Q: Which surface of the target, a DUF4625 domain-containing protein from Sphingobacteriaceae, does this 63-residue minibinder cover?

The target sequence: MYILRNYFMIAAVSLAAISFSSCSKDDPVPEIDQEEYDGTILTFTEGHYHDDEFHAEGDTLQVRFIRGSDRPYPSHVHLHAGEQYQLDIAMFKNGQNTTAEFGENEHQWFFLGAPADVLDYTYTDNRVGFKGVFTVNKASEGFDLQLVLRHGLDKSQPAAQSWNSPNYREAGGSDDFNKSFELHPVDEGHDHE

The starting binder: QSRHLEFLRLLVYFGFDFEDLDDFAEYMADNGYADPDSEADRAEVRRDYRLFLRLAEAHRRAQ

Backbone model:
């Protein structure tokens, strides 16, 4: 078996420049954002968040989404109950890491679907979500964690004040990303079936 | 040439790390790039996996 290690070195992926026909400015615009990203990498790093600083202490796990697939890779991820994980999210477009292009005043990640009391999350990047810390409070059955990146929202709205707001759409904006992966909070030393 | 070349290049670029052919084949079938009941598609998936490995090696050497 040949296992190819994940590479963070980003080589340009050749994407054909897409020529779009002009649209009438009076036509209805779909709610779905027209921005397409080549891929997204989630990196979970086990450690502890203390005094506004994250201290990495353990394993790193990655989940990948790419254009042309609705399926994350791997299909599911185990996180250990009683541990904390820094999540770093990287977005890629036209063969480049474009994460730094997301303005903090116009963007926010939301994380939805965790059962009650299973996860807490703290933003560490001015409530944007490209960097933040999950705390896994207890083990549970597996669930889909939905990740939504909103663009052009009003972050002062009540619907944008929590990381898991079920009403995030009430703050306006549109989706730059809306996909899920299967998360298994497990006790240390147990593989969840 | 593979008809899935651009998709395979994305898989390499984003560091997909399939354990073996069966893992790769399941991923391709689940994404609609192969019919697992077609012998022709199974043969294509085997060729695509070998191409993926070759592209991944070339990518590593260019780092």
């Amino acid at each position: 078996m040949y296992i190819l290690r994940n590479y963070f070195m980003i080589a340009a992926v050749s994407l054909a420049a897409i020529s779009f026909s002009s649209c009438s400015k009076d036509d209805p615009v779909p709610e779905i954002d027209q921005e397409e990203y080549d891929g997204t990498i989630l990196t979970f790093t086990e450690g502890h968040y203390h005094d506004d600083e994250f201290h990495a202490e353990g394993d790193t796990l990655q989940v990948r989404f790419i254009r042309g697939s609705d399926r994350p890779y791997p299909s599911h991820v185990h996180l250990h109950a009683g541990e904390q994980y820094q999540l770093d999210i990287a977005m890629f477009k036209n063969g480049q890491n474009t994460t730094a292009e997301f303005g903090e005043n116009e963007h926010q990640w939301f994380f939805l679907g965790a059962p009650a009391d299973v996860l807490d999350y703290t933003y560490t990047d001015n409530r944007v979500g490209f960097k933040g810390v999950f705390t896994v409070n207890k083990a549970s059955e597996g669930f889909d964690l939905q990740l939504v990146l909103r663009h052009g929202l009003d972050k002062s709205q009540p619907a944008a004040q929590s990381w898991n707001s079920p009403n995030y759409r009430e703050a306006g904006g549109s989706d730059d990303f809306n996909k899920s992966f299967e998360l298994h909070p497990v006790d240390e030393g147990h593989d969840h079936e | 040439q593979s008809r899935h070349l651009e998709f395979l290049r994305l898989l390499v670029y984003f560091g997909f790390d399939f354990e073996d052919l069966d893992d790769f084949a399941e991923y391709m079938a689940d994404n609609g790039y192969a019919d697992p009941d077609s012998e022709a598609d199974r043969a294509e998936v085997r060729r695509d996996y070998r191409l993926f490995l070759r592209l991944a090696e070339a990518h590593r050497r260019a780092q």

A: It covers a patch of strands and the adjoining loops. The binder's first helix sets F7, L10, L11 and F14 around target I66, while the following loop and second helix meet target S69, R71 and Y73. All structures and binding outcomes here are computed predictions, not measurements. Each variant is built on the running best and compared with it.

Q: Where does G15W fall: stronger binder, weaker binder, or no change?

A: No change is predicted. Binder loop position 15 only grazes target R64 with either residue, although the pose shifts. Glycine stays.

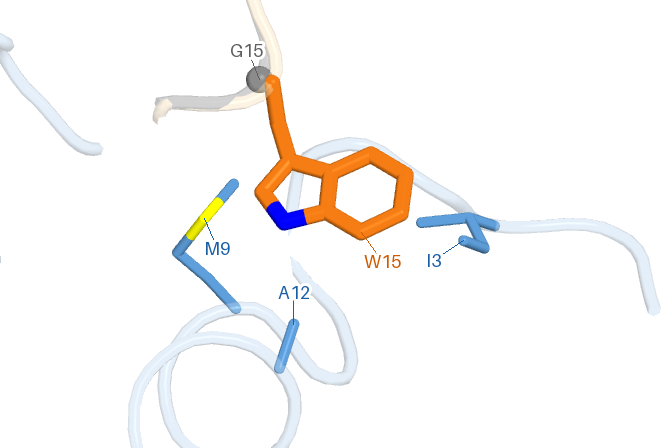
G15W near target I3, M9 and A12, with the old binder laid onto the new pose, the old residue gray, the new orange and the target's residues blue. Throughout, dashed lines are the polar contacts of just the one model drawn; the description keeps to bonds found in a majority of the models.

Q: Does E19F tend to improve or spoil binding?

A: Neither, in the predictions. The pose shifts, but this binder loop position remains at the fringe of target Y73. Glutamate stays.

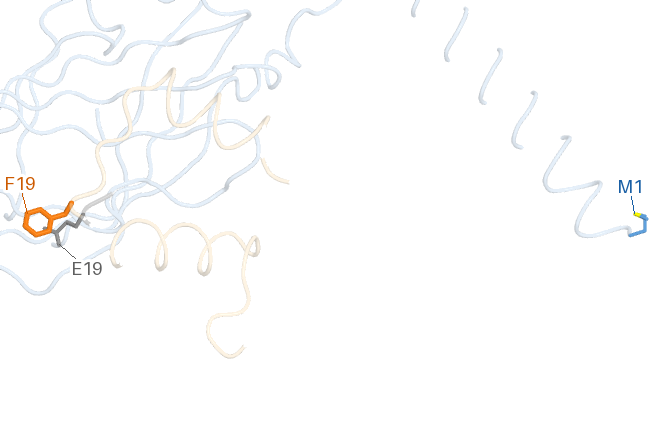
E19F with target M1.

Q: Is the L11M variant predicted to bind more strongly?

A: Yes, much more strongly, and it becomes the running best. Both side chains rest against target I66 from the first helix, and the pose shifts. Flexible, unbranched methionine may fit more comfortably, but the contacts alone don't explain so large a gain.

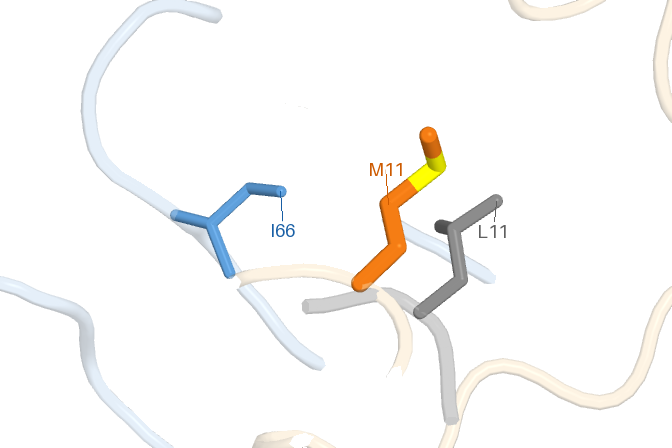
L11M with target I66.

Q: What happens to binding with F14D+G15N?

A: It is predicted to deteriorate sharply, so the pair is dropped. Binder F14 lies against target D38, G39, I41, I66 and F92, with a backbone hydrogen bond to R64, whereas the variant cannot be placed reliably. A charge in that largely nonpolar patch is probably costly, though G15N may contribute.

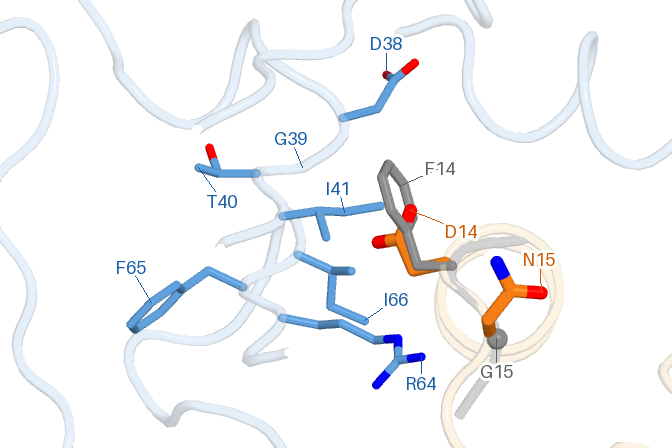
F14D+G15N laid onto the earlier pose, with target D38, G39, I41, R64 and I66.

Q: Is Y13Q+F14L a stronger binder?

A: Yes, stronger as modelled, and both substitutions carry forward. In the first helix, Q13 gives up tyrosine's hydrogen bond to the target G95 backbone. Binder L14 keeps target G39, I66, F92 and the bond to R64, but loses D38 and I41. Elsewhere, the first helix sheds packing against target R67, G68 and S69, while the second gains some against R71 and Y73. Smaller side chains may let the binder settle differently, but neither substitution can be credited alone.

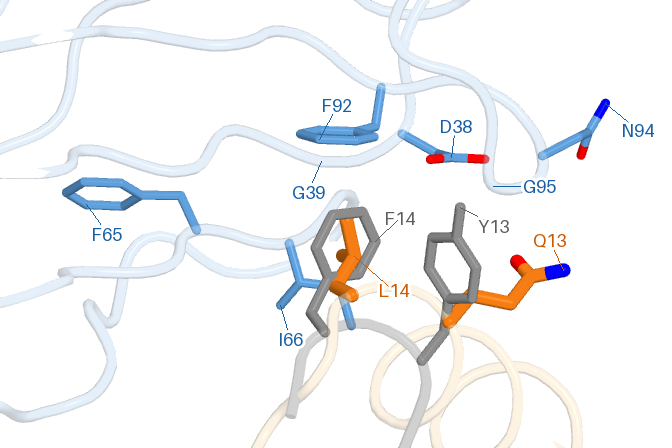
Y13Q+F14L with target G39, I66, F92, N94 and G95.

Q: Is E19K stronger, weaker, or unchanged?

A: Predicted binding is unchanged, and glutamate stays. Either residue hardly reaches target Y73, which may be why reversing the charge matters so little.

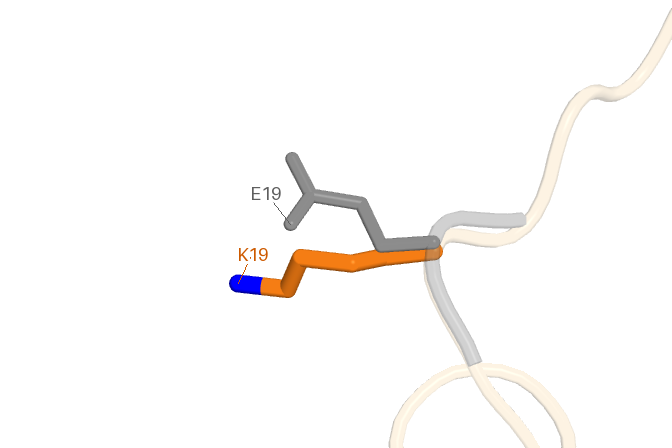
E19K, with no target residue close enough to draw.

Q: Does L10Y+D30Y tend to help or harm binding?

A: It is expected to harm it greatly, so neither is kept. In the first helix, Y10 meets target D38 and I66 as leucine does. In the second, Y30 still leans on target R71 but loses a backbone hydrogen bond to it. That loss or the bulk of either ring could be responsible.

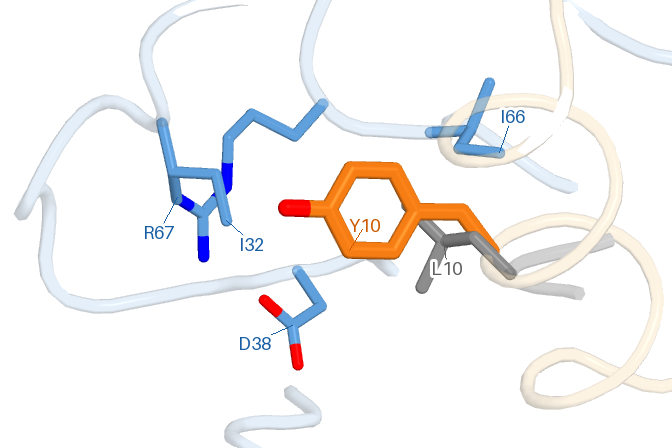
L10Y with target I32, D38, I66 and R67.

Q: Is F7P predicted to bind more strongly?

A: Yes, it appears to, and it becomes the running best. Proline nearly abandons phenylalanine's contact with target I66, and binder Y27 and D30 lose contacts with target R71. These losses don't explain the gain. Proline restricts the backbone and might alter how the first helix sits.

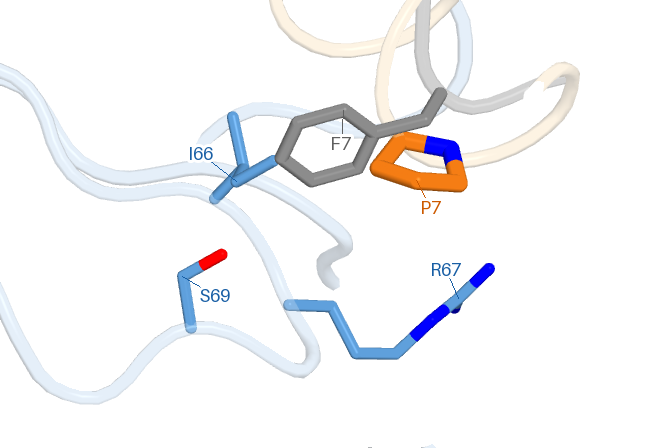
F7P with target I66, R67 and S69.

Q: What happens when the binder carries D17E?

A: Predicted binding stays level, so aspartate remains. This loop position keeps its charge and goes from skimming target Y73 to making a backbone hydrogen bond with it, without evident benefit.

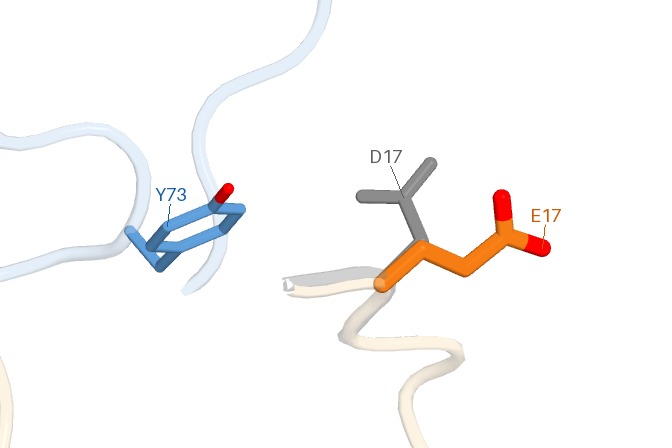
D17E with target Y73.

Q: Is Y33F a stronger binder?

A: No, it is modelled to bind about as well, and tyrosine stays. Removing the hydroxyl from this binder loop residue costs a hydrogen bond to target S69, suggesting that the bond is dispensable.

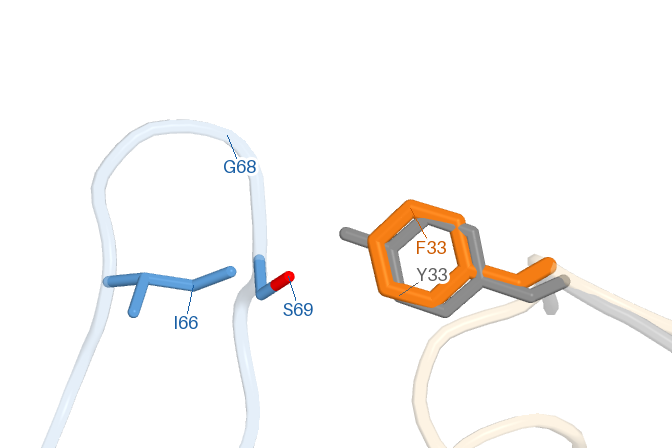
Y33F with target I66, G68 and S69.

Q: How would you sort L10A: stronger, weaker, or no change?

A: Weaker, by prediction, so leucine stays. Alanine still touches target I66 but no longer reaches D38. Binder E6 also loses its salt bridge with target R67, though binder D30 gains packing against target R71. Leucine's length probably helps seat the first helix.

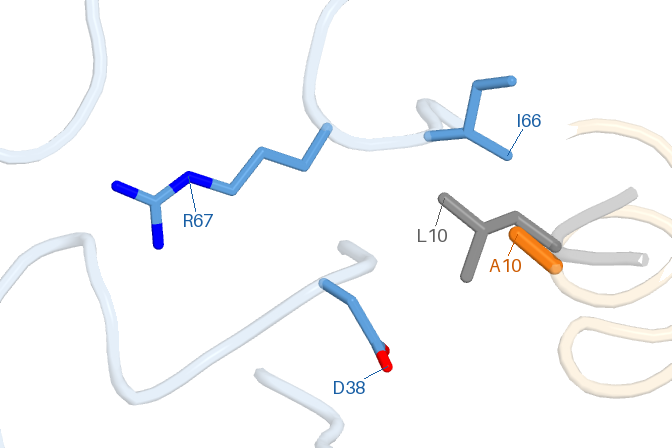
L10A with target D38, I66 and R67.

Q: Does L10Y+L14H tend to improve or spoil binding?

A: It spoils predicted binding badly, and both leucines stay. Between them they cover target D38, G39, I41, I66 and F92, while the variant has no dependable pose. Polar histidine may suit that patch poorly, but L10Y also appears in an earlier, much weaker pair, so the blame cannot be assigned.

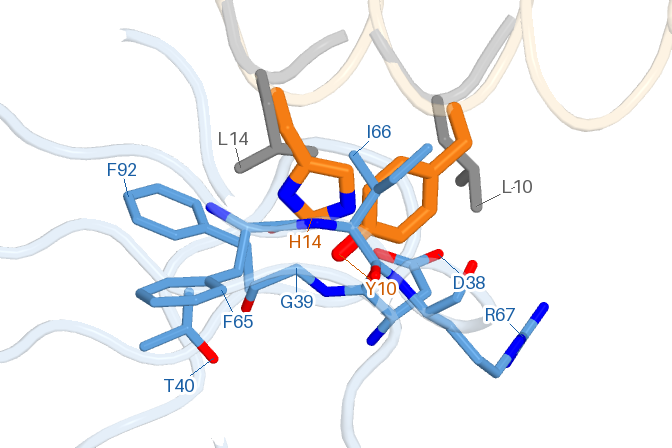
L10Y+L14H laid onto the earlier pose, with target D38, G39, I66, R67 and F92.

Q: On the present running best, is G15W predicted to bind more strongly?

A: No, it appears comparable, and glycine stays. Where glycine only brushes target R64, tryptophan now makes a backbone hydrogen bond to it and lies against I41 and F92. The added contacts bring no clear advantage.

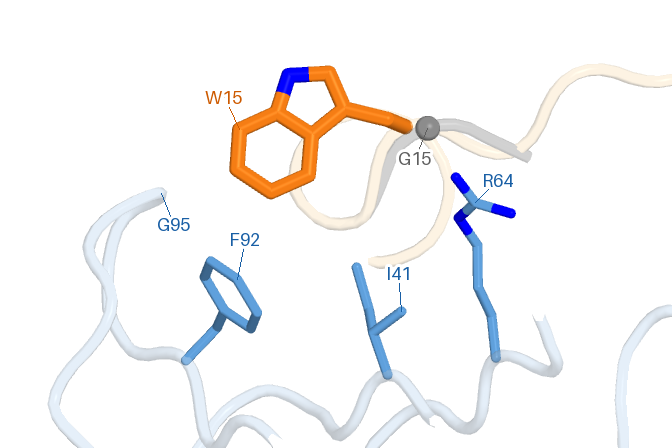
G15W with target I41, R64, F92 and G95.

Q: What happens to binding with Y27G?

A: It is expected to deteriorate severely, so tyrosine stays. From the second helix, Y27 hydrogen-bonds to target S69 and presses against P72 and Y73. Glycine leaves only a faint contact with target R71, and binder D23 loses its packing against target Y73. Removing the ring probably leaves a gap, and glycine may also loosen the helix.

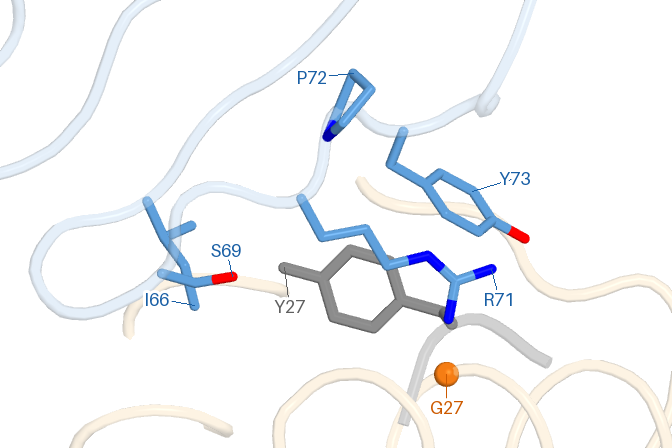
Y27G with target S69, R71, P72 and Y73.

Q: Is Q13H+F16Q a stronger binder?

A: No, it is predicted to be far weaker and is set aside. Binder Q13 has only glancing contacts, but loop residue F16 fits against target R64, I66 and Y73. The variant's placement is uncertain. Trading that ring for a polar amide is the likelier cause, although the pair does not isolate it.

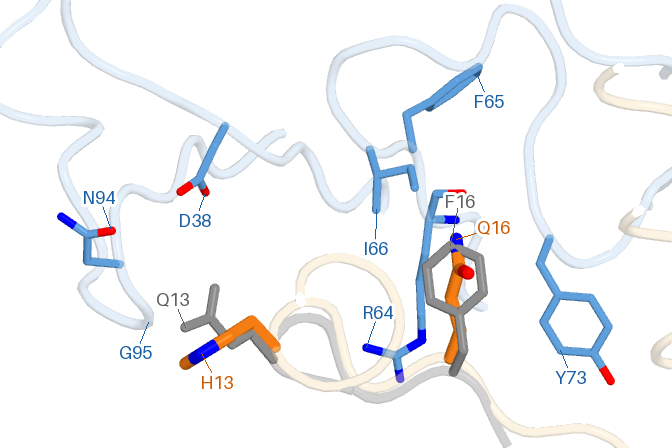
Q13H+F16Q laid onto the earlier pose, with target R64, I66, Y73, N94 and G95.

Q: Does P7F+D30A count as stronger, weaker, or no change?

A: Weaker in the predictions, so neither is kept. Binder F7 regains target I66, and binder A30 and Y27 gain packing and hydrogen bonds with target R71, which aspartate scarcely reaches. However, binder L14 loses target I41. The result agrees with the earlier preference for proline, though D30A may share the responsibility.

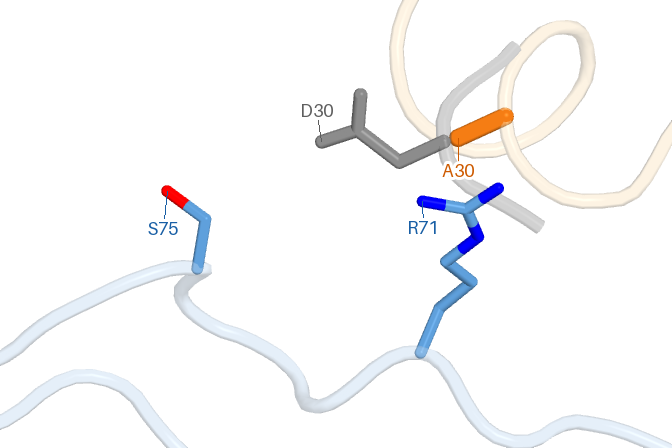
D30A with target R71 and S75.

Q: Does Y27W tend to improve or spoil binding?

A: It seems to do neither as modelled, and tyrosine stays. Tryptophan lies against target I66, S69 and Y73 and hydrogen-bonds to the P72 backbone in place of S69, while binder M11 loses target I66. Another large aromatic can apparently fill this space.

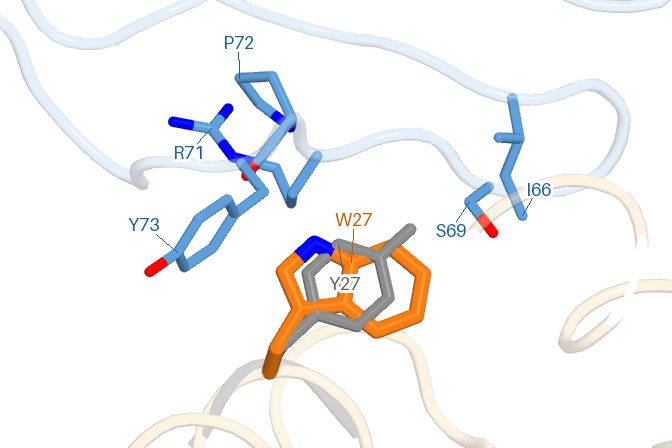
Y27W with target I66, S69, P72 and Y73.

Q: Which design is best overall?

A: The one carrying F7P+L11M+Y13Q+F14L. It is predicted to bind far better than the start, with a confidently modelled interface.

Its sequence: QSRHLEPLRLMVQLGFDFEDLDDFAEYMADNGYADPDSEADRAEVRRDYRLFLRLAEAHRRAQ

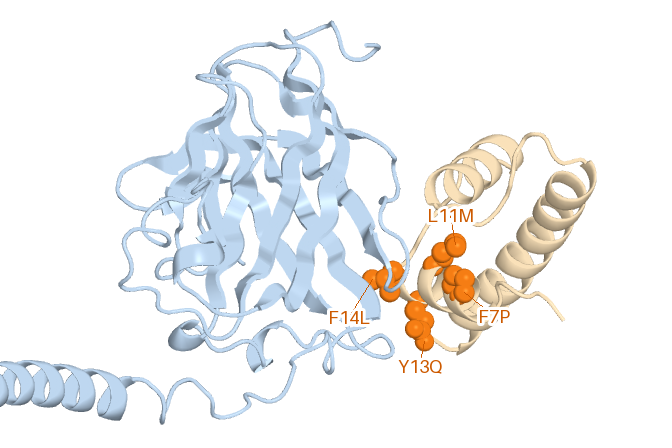
The whole final complex, with the target pale blue, the binder pale orange and the side chains that differ from the start as orange spheres.

Q: What does this target want from a binder?

A: The predictions favor nonpolar side chains around target I66: binder L10, M11, F16 and L14, the last introduced together with Q13. They also prefer proline to phenylalanine at binder position 7, despite its slight contact. Against the target loop from S69 to Y73, they favor a large aromatic, tyrosine or tryptophan, at binder position 27. Binder F18, D23 and N31 also meet that loop, and binder E6 pairs with target R67, though no variant tests these positions.

The single substitutions at binder positions 15, 17, 19 and 33 make little predicted difference, even when they add contacts. The predictions argue against shrinking binder position 10 to alanine or 27 to glycine. On the less certain evidence of paired substitutions, they also disfavor tyrosine at 10 or 30 and charged or polar side chains at 14 and 16.